Designing a minibinder for a DUF6932 family protein

The target is a DUF6932 family protein from Planococcaceae.

Target sequence: MTTGSQLQFDHRGNLTPGIIRNISLQNFKIFFVEAFPDSETRERNYEGFSRFIAEIKRVNIFEAVTKFWIDGSFVTNKEDPKDVDLVFYLDATHPATRAVLQNKRIFREFGIPLHCDPYFTVDPKTIPFEGNDVEEDRAHFDLYEKYWRGQFCFDRNEDPKGIIEMTIDQF

Starting binder: MISLEEWEERFRKVKNAHFKVSEELLKKGPTPELIDKFTTTMAFLFFIKRDVRQFYKALEEAKK

A model of the two together, with the target as the first chain:
């Protein structure tokens, strides 16, 4: 939890704009699943999300994940969101990262019956830039996070909304 | 073993794909699919450059 703040929805049903960090898995479940006892989808979506994370752990790529973002209607006040939208950030130096990026389709297909829509990218903070192109390469990879922030942190009407960031050590 | 010519061919193909998606981003605006292609192609350009650097570093070490 950020100091002095609570998770809350604005008048559009969105989280407070920005990236909300330091939420526990327990509080995430309370706020987005248990708070919606009449939802027809939220418990199913959370179960699918949990299974997807378990698969990442089982296939030995969980150590490559430095953080991930949760977006879409699941992290709004919508009663029955259809799925869970995700972006996983991978350690550029981990041996699994290239293989995951080469095989993103397999992970996305695995997510379909689990009601997950996962994307995978490189965490720019993990890139050991070297050579004469360091500043240019760093700037390009910095755009990665900014593009995903732009995609996730604004609704259809381009109004700002909040998203959730979690880390691998919460699982 | 991958030759330098093979690495250059791979780099050119990925660079062309990255350039094309960059043009689409400017023309159509961002979508999850375009952002995915943009970030993936840039990551692979970085990986190819790293592979080439590691190859030359190993050659220099072998000369010692």
């Amino acid at each position: 939890m950020t100091t002095g703040s609570q998770l809350q929805f604005d008048h559009r049903g969105n989280l407070t704009p920005g990236i909300i960090r330091n939420i526990s898995l327990q509080n995430f479940k309370i706020f987005f699943v248990e708070a919606f006892p009449d939802s027809e989808t939220r418990e199913r979506n959370y179960e699918g999300f949990s299974r997807f994370i378990a698969e990442i752990k089982r296939v030995n790529i969980f150590e490559a994940v430095t953080k991930f973002w949760i977006d879409g209607s699941f992290v709004t006040n919508k009663e029955d969101p259809k799925d869970v939208d995700l972006v996983f950030y991978l350690d550029a130096t981990h041996p699994a990262t290239r293989a995951v990026l080469q095989n993103k389709r397999i992970f996305r297909e695995f997510g379909i019956p689990l009601h997950c829509d996962p994307y995978f990218t490189v965490d720019p903070k993990t890139i050991p830039f070297e050579g004469n192109d360091v500043e240019e390469d760093r700037a390009h990879f910095d755009l990665y996070e900014k593009y995903w922030r732009g995609q996730f942190c604004f609704d259809r009407n381009e109004d700002p909304k909040g998203i959730i960031e979690m880390t691998i050590d919460q699982f | 073993m991958i030759s330098l010519e093979e690495w250059e061919e791979r780099f050119r193909k990925v660079k062309n794909a990255h350039f094309k998606v960059s043009e689409e981003l400017l023309k159509k605006g961002p979508t999850p699919e375009l952002i995915d292609k943009f970030t993936t192609t840039m990551a692979f350009l970085f990986f190819i450059k790293r592979d080439v650097r590691q190859f030359y570093k190993a050659l220099e070490e072998a000369k010692k």

Every structure and outcome here comes from computation, with no affinity measured.

Q: What does P32->H + F46->V, in the binder's second helix, do to the starting design?

A: Predicted binding is weaker. P32 lay against target Y119 and Q151, and F46 against target I127 and F141. The mutant cannot be placed reliably, so its contacts are unknown, but valine may be too small to cover that hydrophobic patch. The start remains the working design.

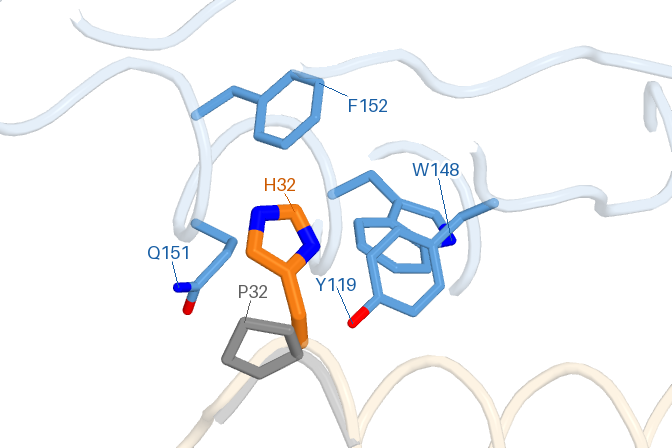
P32->H overlaid on the earlier pose near target Y119, W148 and Q151, with the old side chain gray, the new one orange and target residues blue. Here and below, any dashes link polar atoms that lie close in one sampled model; some don't hold up in repeat predictions, and the text doesn't count them.

Q: How does M42->R + F44->M fare in the same helix?

A: It gives a predicted loss and is dropped. Binder M42 touched target H140, F141 and Y144, while F44 met target R98, L101 and Q102. The new pose is uncertain, though a charge among the rings around position 42 could be costly.

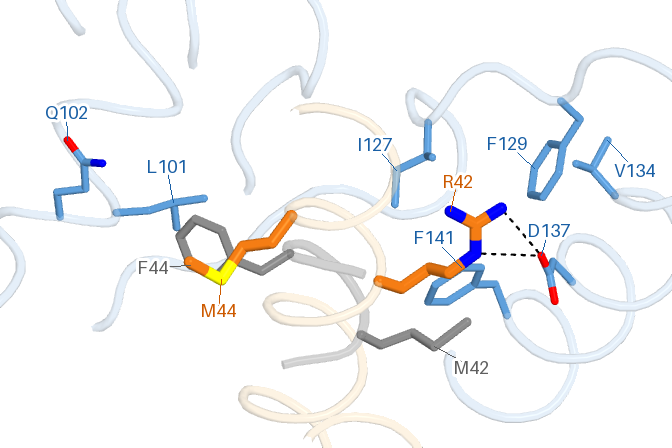
M42->R + F44->M with target L101, Q102, D137 and F141.

Q: What about F44->V + F46->I?

A: Predicted binding is much weaker, and both are discarded. The binder gives up the rings that met target L101 and F141, and no dependable pose emerges. Both replacements are smaller and branch near the backbone, which may cost reach and helix stability.

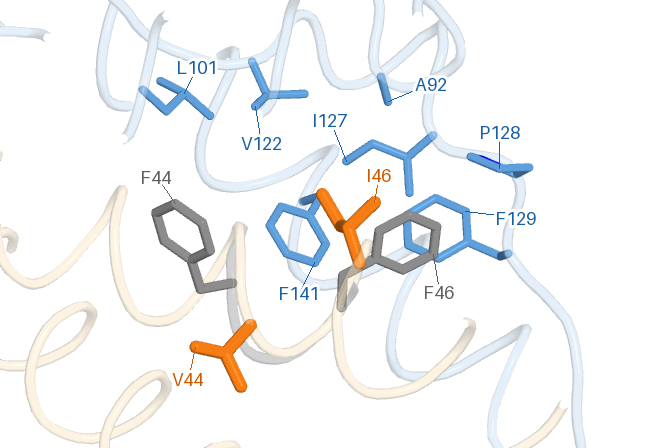
F44->V + F46->I with target L101, I127 and F141.

Q: What follows from T31->Q + F47->Y?

A: A large predicted loss follows, leaving the working design unchanged. T31, in the binder's loop, only grazed target Q151, whereas F47 rested on target R98 and L101. Tyrosine's hydroxyl might fit poorly there, but the mutant's placement is too doubtful to tell.

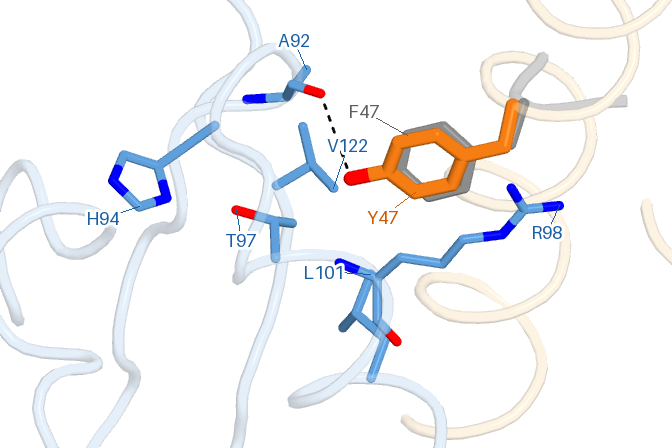
F47->Y with target T97, R98 and L101.

Q: How does P30->S + I35->L + T40->W, spanning the loop and second helix, compare?

A: It is predicted to bind far more weakly and is set aside. Binder P30 skimmed target Q151, I35 sat against target Y147, W148 and Q151, and T40 hydrogen-bonded to target K104. No trustworthy pose is available, but tryptophan removes the threonine hydroxyl and adds considerable bulk, either of which could hurt.

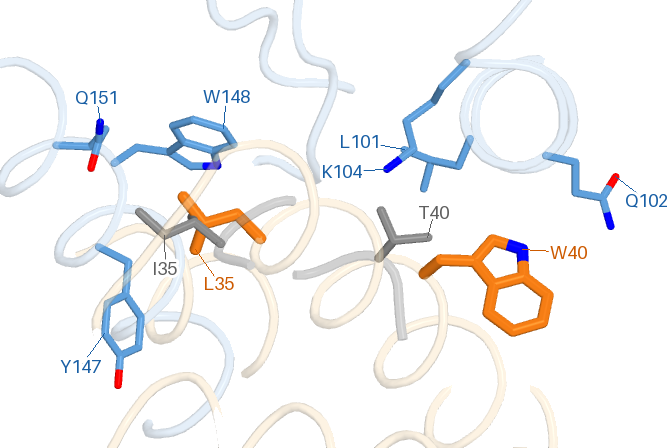
I35->L + T40->W overlaid on the earlier pose near target K104, Y147 and W148.

Q: What happens with T39->S + M42->E + K49->G?

A: The predicted loss is large, so none is kept. Binder T39 and M42 both touched target Y144, and K49 formed salt bridges with target D133 and D137. The mutant's contacts are unresolved. Glycine cannot form those bridges, and glutamate puts a charge beside aromatic rings, so several causes are plausible.

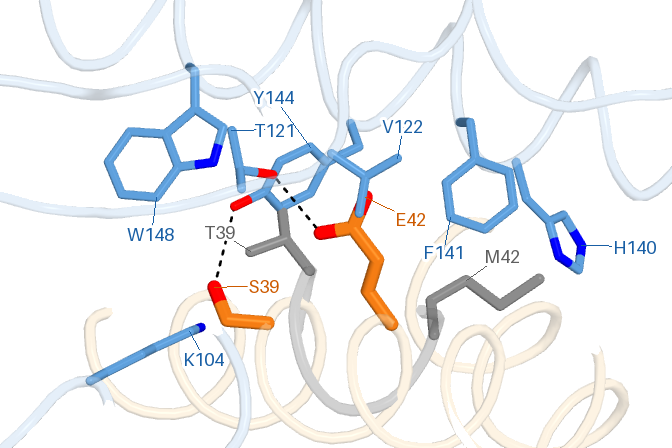
T39->S + M42->E with target H140, F141, Y144 and W148.

Q: What does I35->V + F46->W do?

A: It brings a predicted gain and becomes the working design. Binder V35 retains isoleucine's contacts with target Y147, W148 and Q151. W46 keeps target I127 and F141 and also reaches A92 and P128. The broader ring probably covers this patch better, consistent with the losses of mutants carrying valine or isoleucine there, although neither substitution is tested alone.

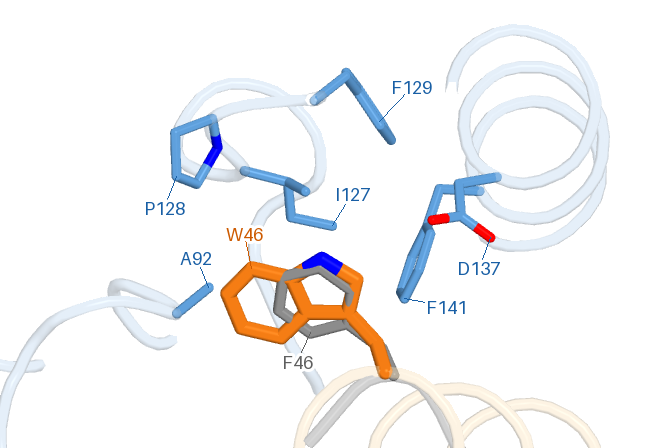
F46->W with target A92, I127, P128 and F141.

Q: How does A43->L + F44->L fare, midway along the second helix?

A: Predicted binding falls sharply, and the pair is dropped. Binder A43 lightly brushed target L101, V122, F141 and Y144, while F44 lay on target R98, L101 and Q102. The new arrangement is uncertain, but an alanine with so many neighbors may have little room to grow.

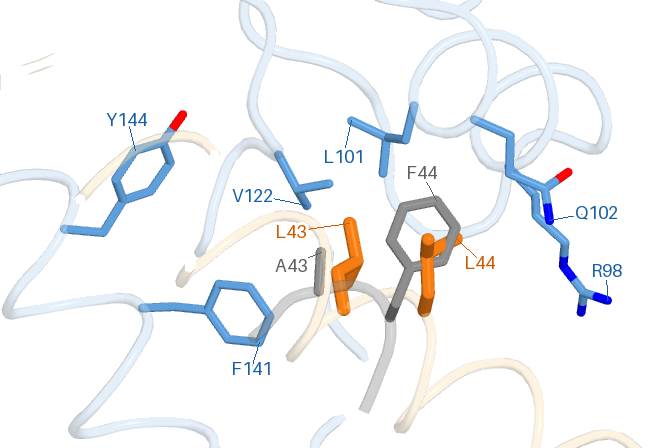
A43->L + F44->L with target L101, Q102, F141 and Y144.

Q: What about A43->K + K49->N?

A: This mutant shows a large predicted loss and is not retained. Its pose is unreliable. Lysine at binder position 43 would bring length and charge into mostly hydrophobic surroundings, while asparagine at 49 gives up the charge that paired with target D133 and D137.

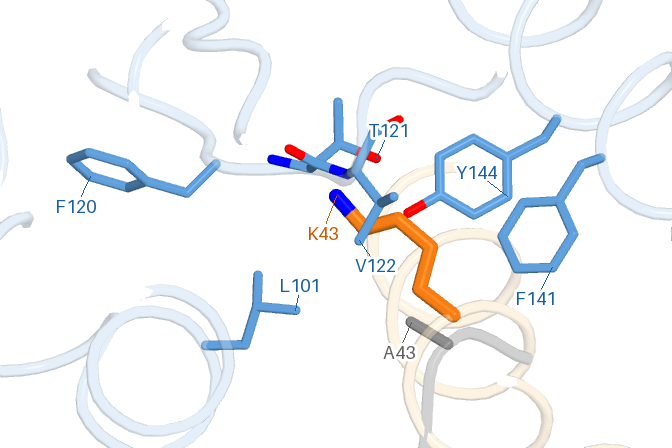
A43->K overlaid on the earlier pose near target L101, V122, F141 and Y144.

Q: What follows from F47->L + D51->A?

A: Much weaker predicted binding rules out the pair. Both binder residues engaged target R98, F47 through close contact and D51 through a salt bridge. The model offers no firm placement, but removing ring and acid together plausibly loosens the hold on that arginine.

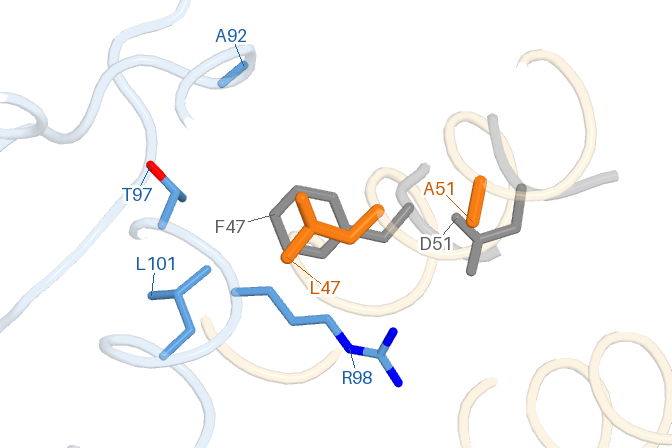
F47->L + D51->A with target T97, R98 and L101.

Q: How does D36->R + K49->L compare?

A: It suffers a large predicted loss, and the working design stands. Binder D36 paired with target K104 and touched Y119 and W148, while binder K49 paired with target D133 and D137. The new contacts are unknown, but arginine could repel K104, and leucine has no charge to offer the acids.

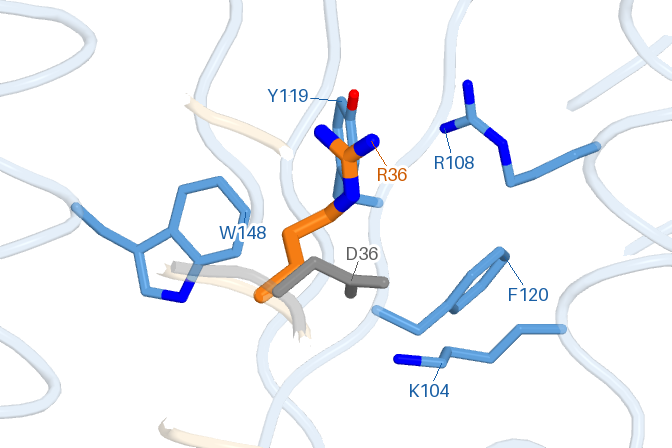
D36->R overlaid on the earlier pose near target K104, R108, Y119 and W148.

Q: What happens with F38->N + F47->R?

A: Predicted binding is far weaker, so both are left behind. Binder F38 leaned on target Y147, and F47 on target R98 and L101. No credible pose results. Asparagine offers little nonpolar surface, and arginine may bring a like charge close to R98.

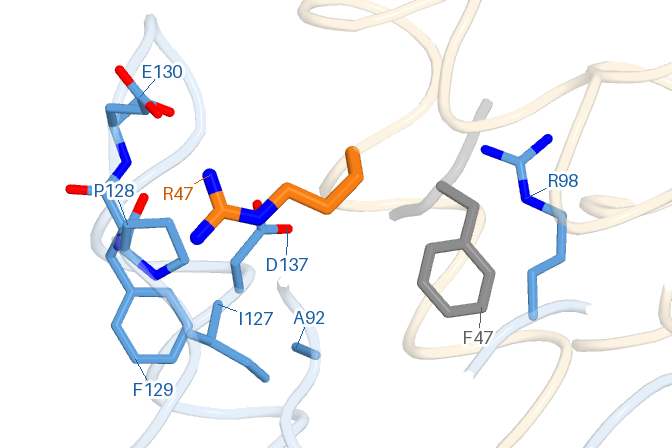
F47->R overlaid on the earlier pose near target A92, R98 and E130.

Q: What does M42->G + F44->L + I48->V do?

A: Predicted binding is stronger, and all three enter the working design. Binder G42 only grazes target Y144, where methionine touched three residues. L44 retains just target Q102, and position 48 has no consistent contact before or after. Elsewhere, binder L25 meets target Y147, T39 hydrogen-bonds to target W148, and A43 settles against target F141. Binder F47 loses target L101, while binder R50 no longer sits near the like charge of target R98.

Less bulk may let the helix reseat, though no substitution can be credited alone. Since F44->L also appeared in a losing mutant, suspicion for that loss shifts toward A43->L.

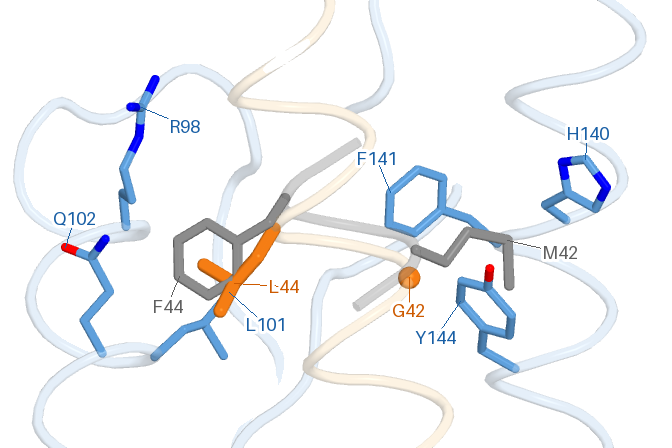
M42->G + F44->L with target L101, Q102, F141 and Y144.

Q: How does L44->R + F47->Y + K49->P fare?

A: The result is a large predicted loss, and nothing carries forward. Binder L44 touched target Q102, F47 touched target T97 and R98, and K49 bridged to target D133 and D137. The pose is doubtful. Proline removes the charge and may bend the helix, while arginine adds positive charge near the target's basic residues.

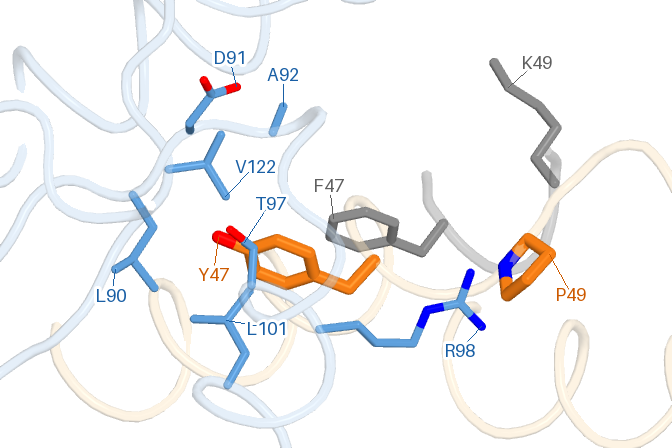
F47->Y + K49->P overlaid on the earlier pose near target A92, T97, R98 and L101.

Q: What about V21->A + V52->I, one in each binder helix?

A: The pair yields a predicted gain and joins the working design. Neither position touches the target consistently, before or after. However, binder H18 now meets target Y144, and binder E33 hydrogen-bonds to target Y119. The helices may settle differently, but direct contacts at the substituted positions do not explain the gain.

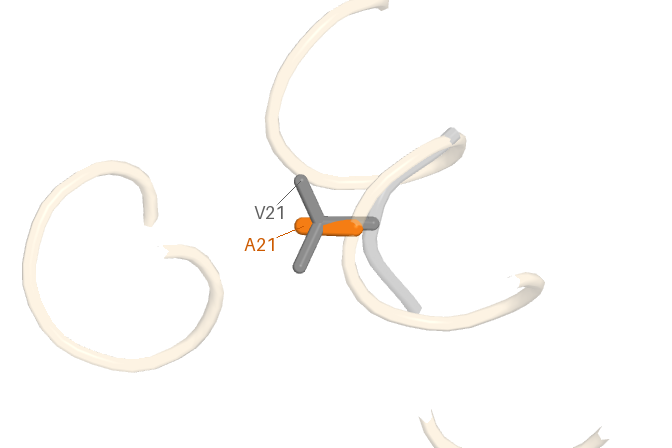
V21->A, with no target residue close enough to be drawn.

Q: What follows from F38->I + K49->R?

A: Predicted binding weakens, so the pair is dropped. Binder I38 keeps target Y147 but loses Y144, and binder L25 also loses target Y147. R49 preserves lysine's salt bridge with target D137. This points toward the missing ring at 38, although the two effects are not separated.

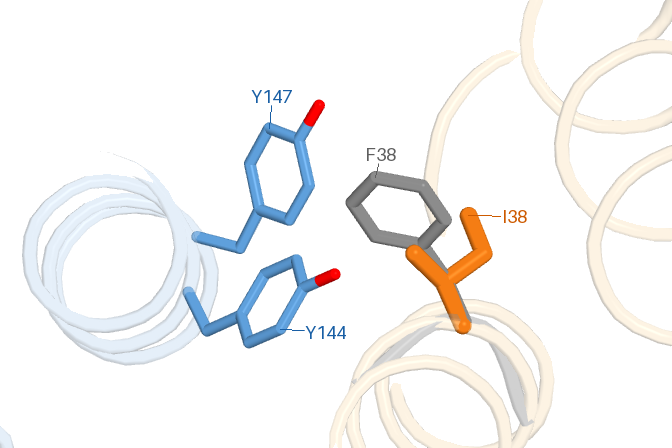
F38->I with target Y144 and Y147.

The best design carries V21->A + I35->V + M42->G + F44->L + F46->W + I48->V + V52->I. Its interface is confidently modelled, and its predicted binding is much stronger than the start's.

Final binder: MISLEEWEERFRKVKNAHFKASEELLKKGPTPELVDKFTTTGALLWFVKRDIRQFYKALEEAKK

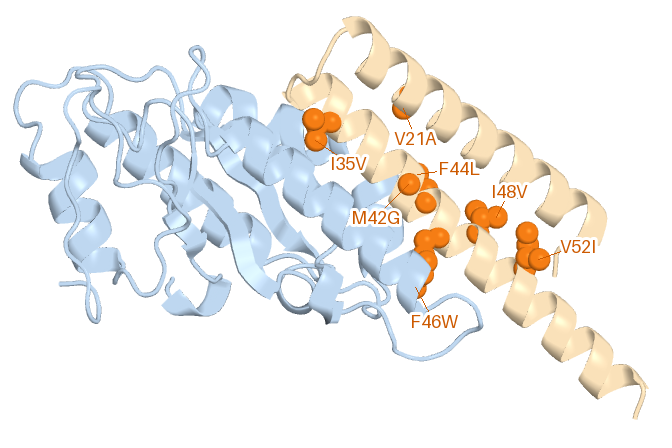
The final complex, with the target pale blue, the binder pale orange and side chains that differ from the start as orange spheres.

The predictions favor an interface carried by the binder's second helix, with rings at three positions. F38 covers target Y144 and Y147, and F47 meets target T97 and R98. W46 spans target A92, I127, P128 and F141 and hydrogen-bonds to D137. Around them, the favored design has compact residues at 35, 42 and 43, with V35 against target Y147 and W148 and A43 against target F141. Leucine serves at 44, and H18 and L25 add support from the first helix.

The favored polar residues complement their partners: binder D36 and T40 with target K104, D51 with target R98, K49 with target D137, T39 with target W148, and E33 with target Y119. The predictions argue against shrinking the three rings, adding a hydroxyl at 47, placing bulk at 40 or 43, putting charge at 42 or 43, and removing salt bridges. Because every mutant combines substitutions, these preferences remain inferences.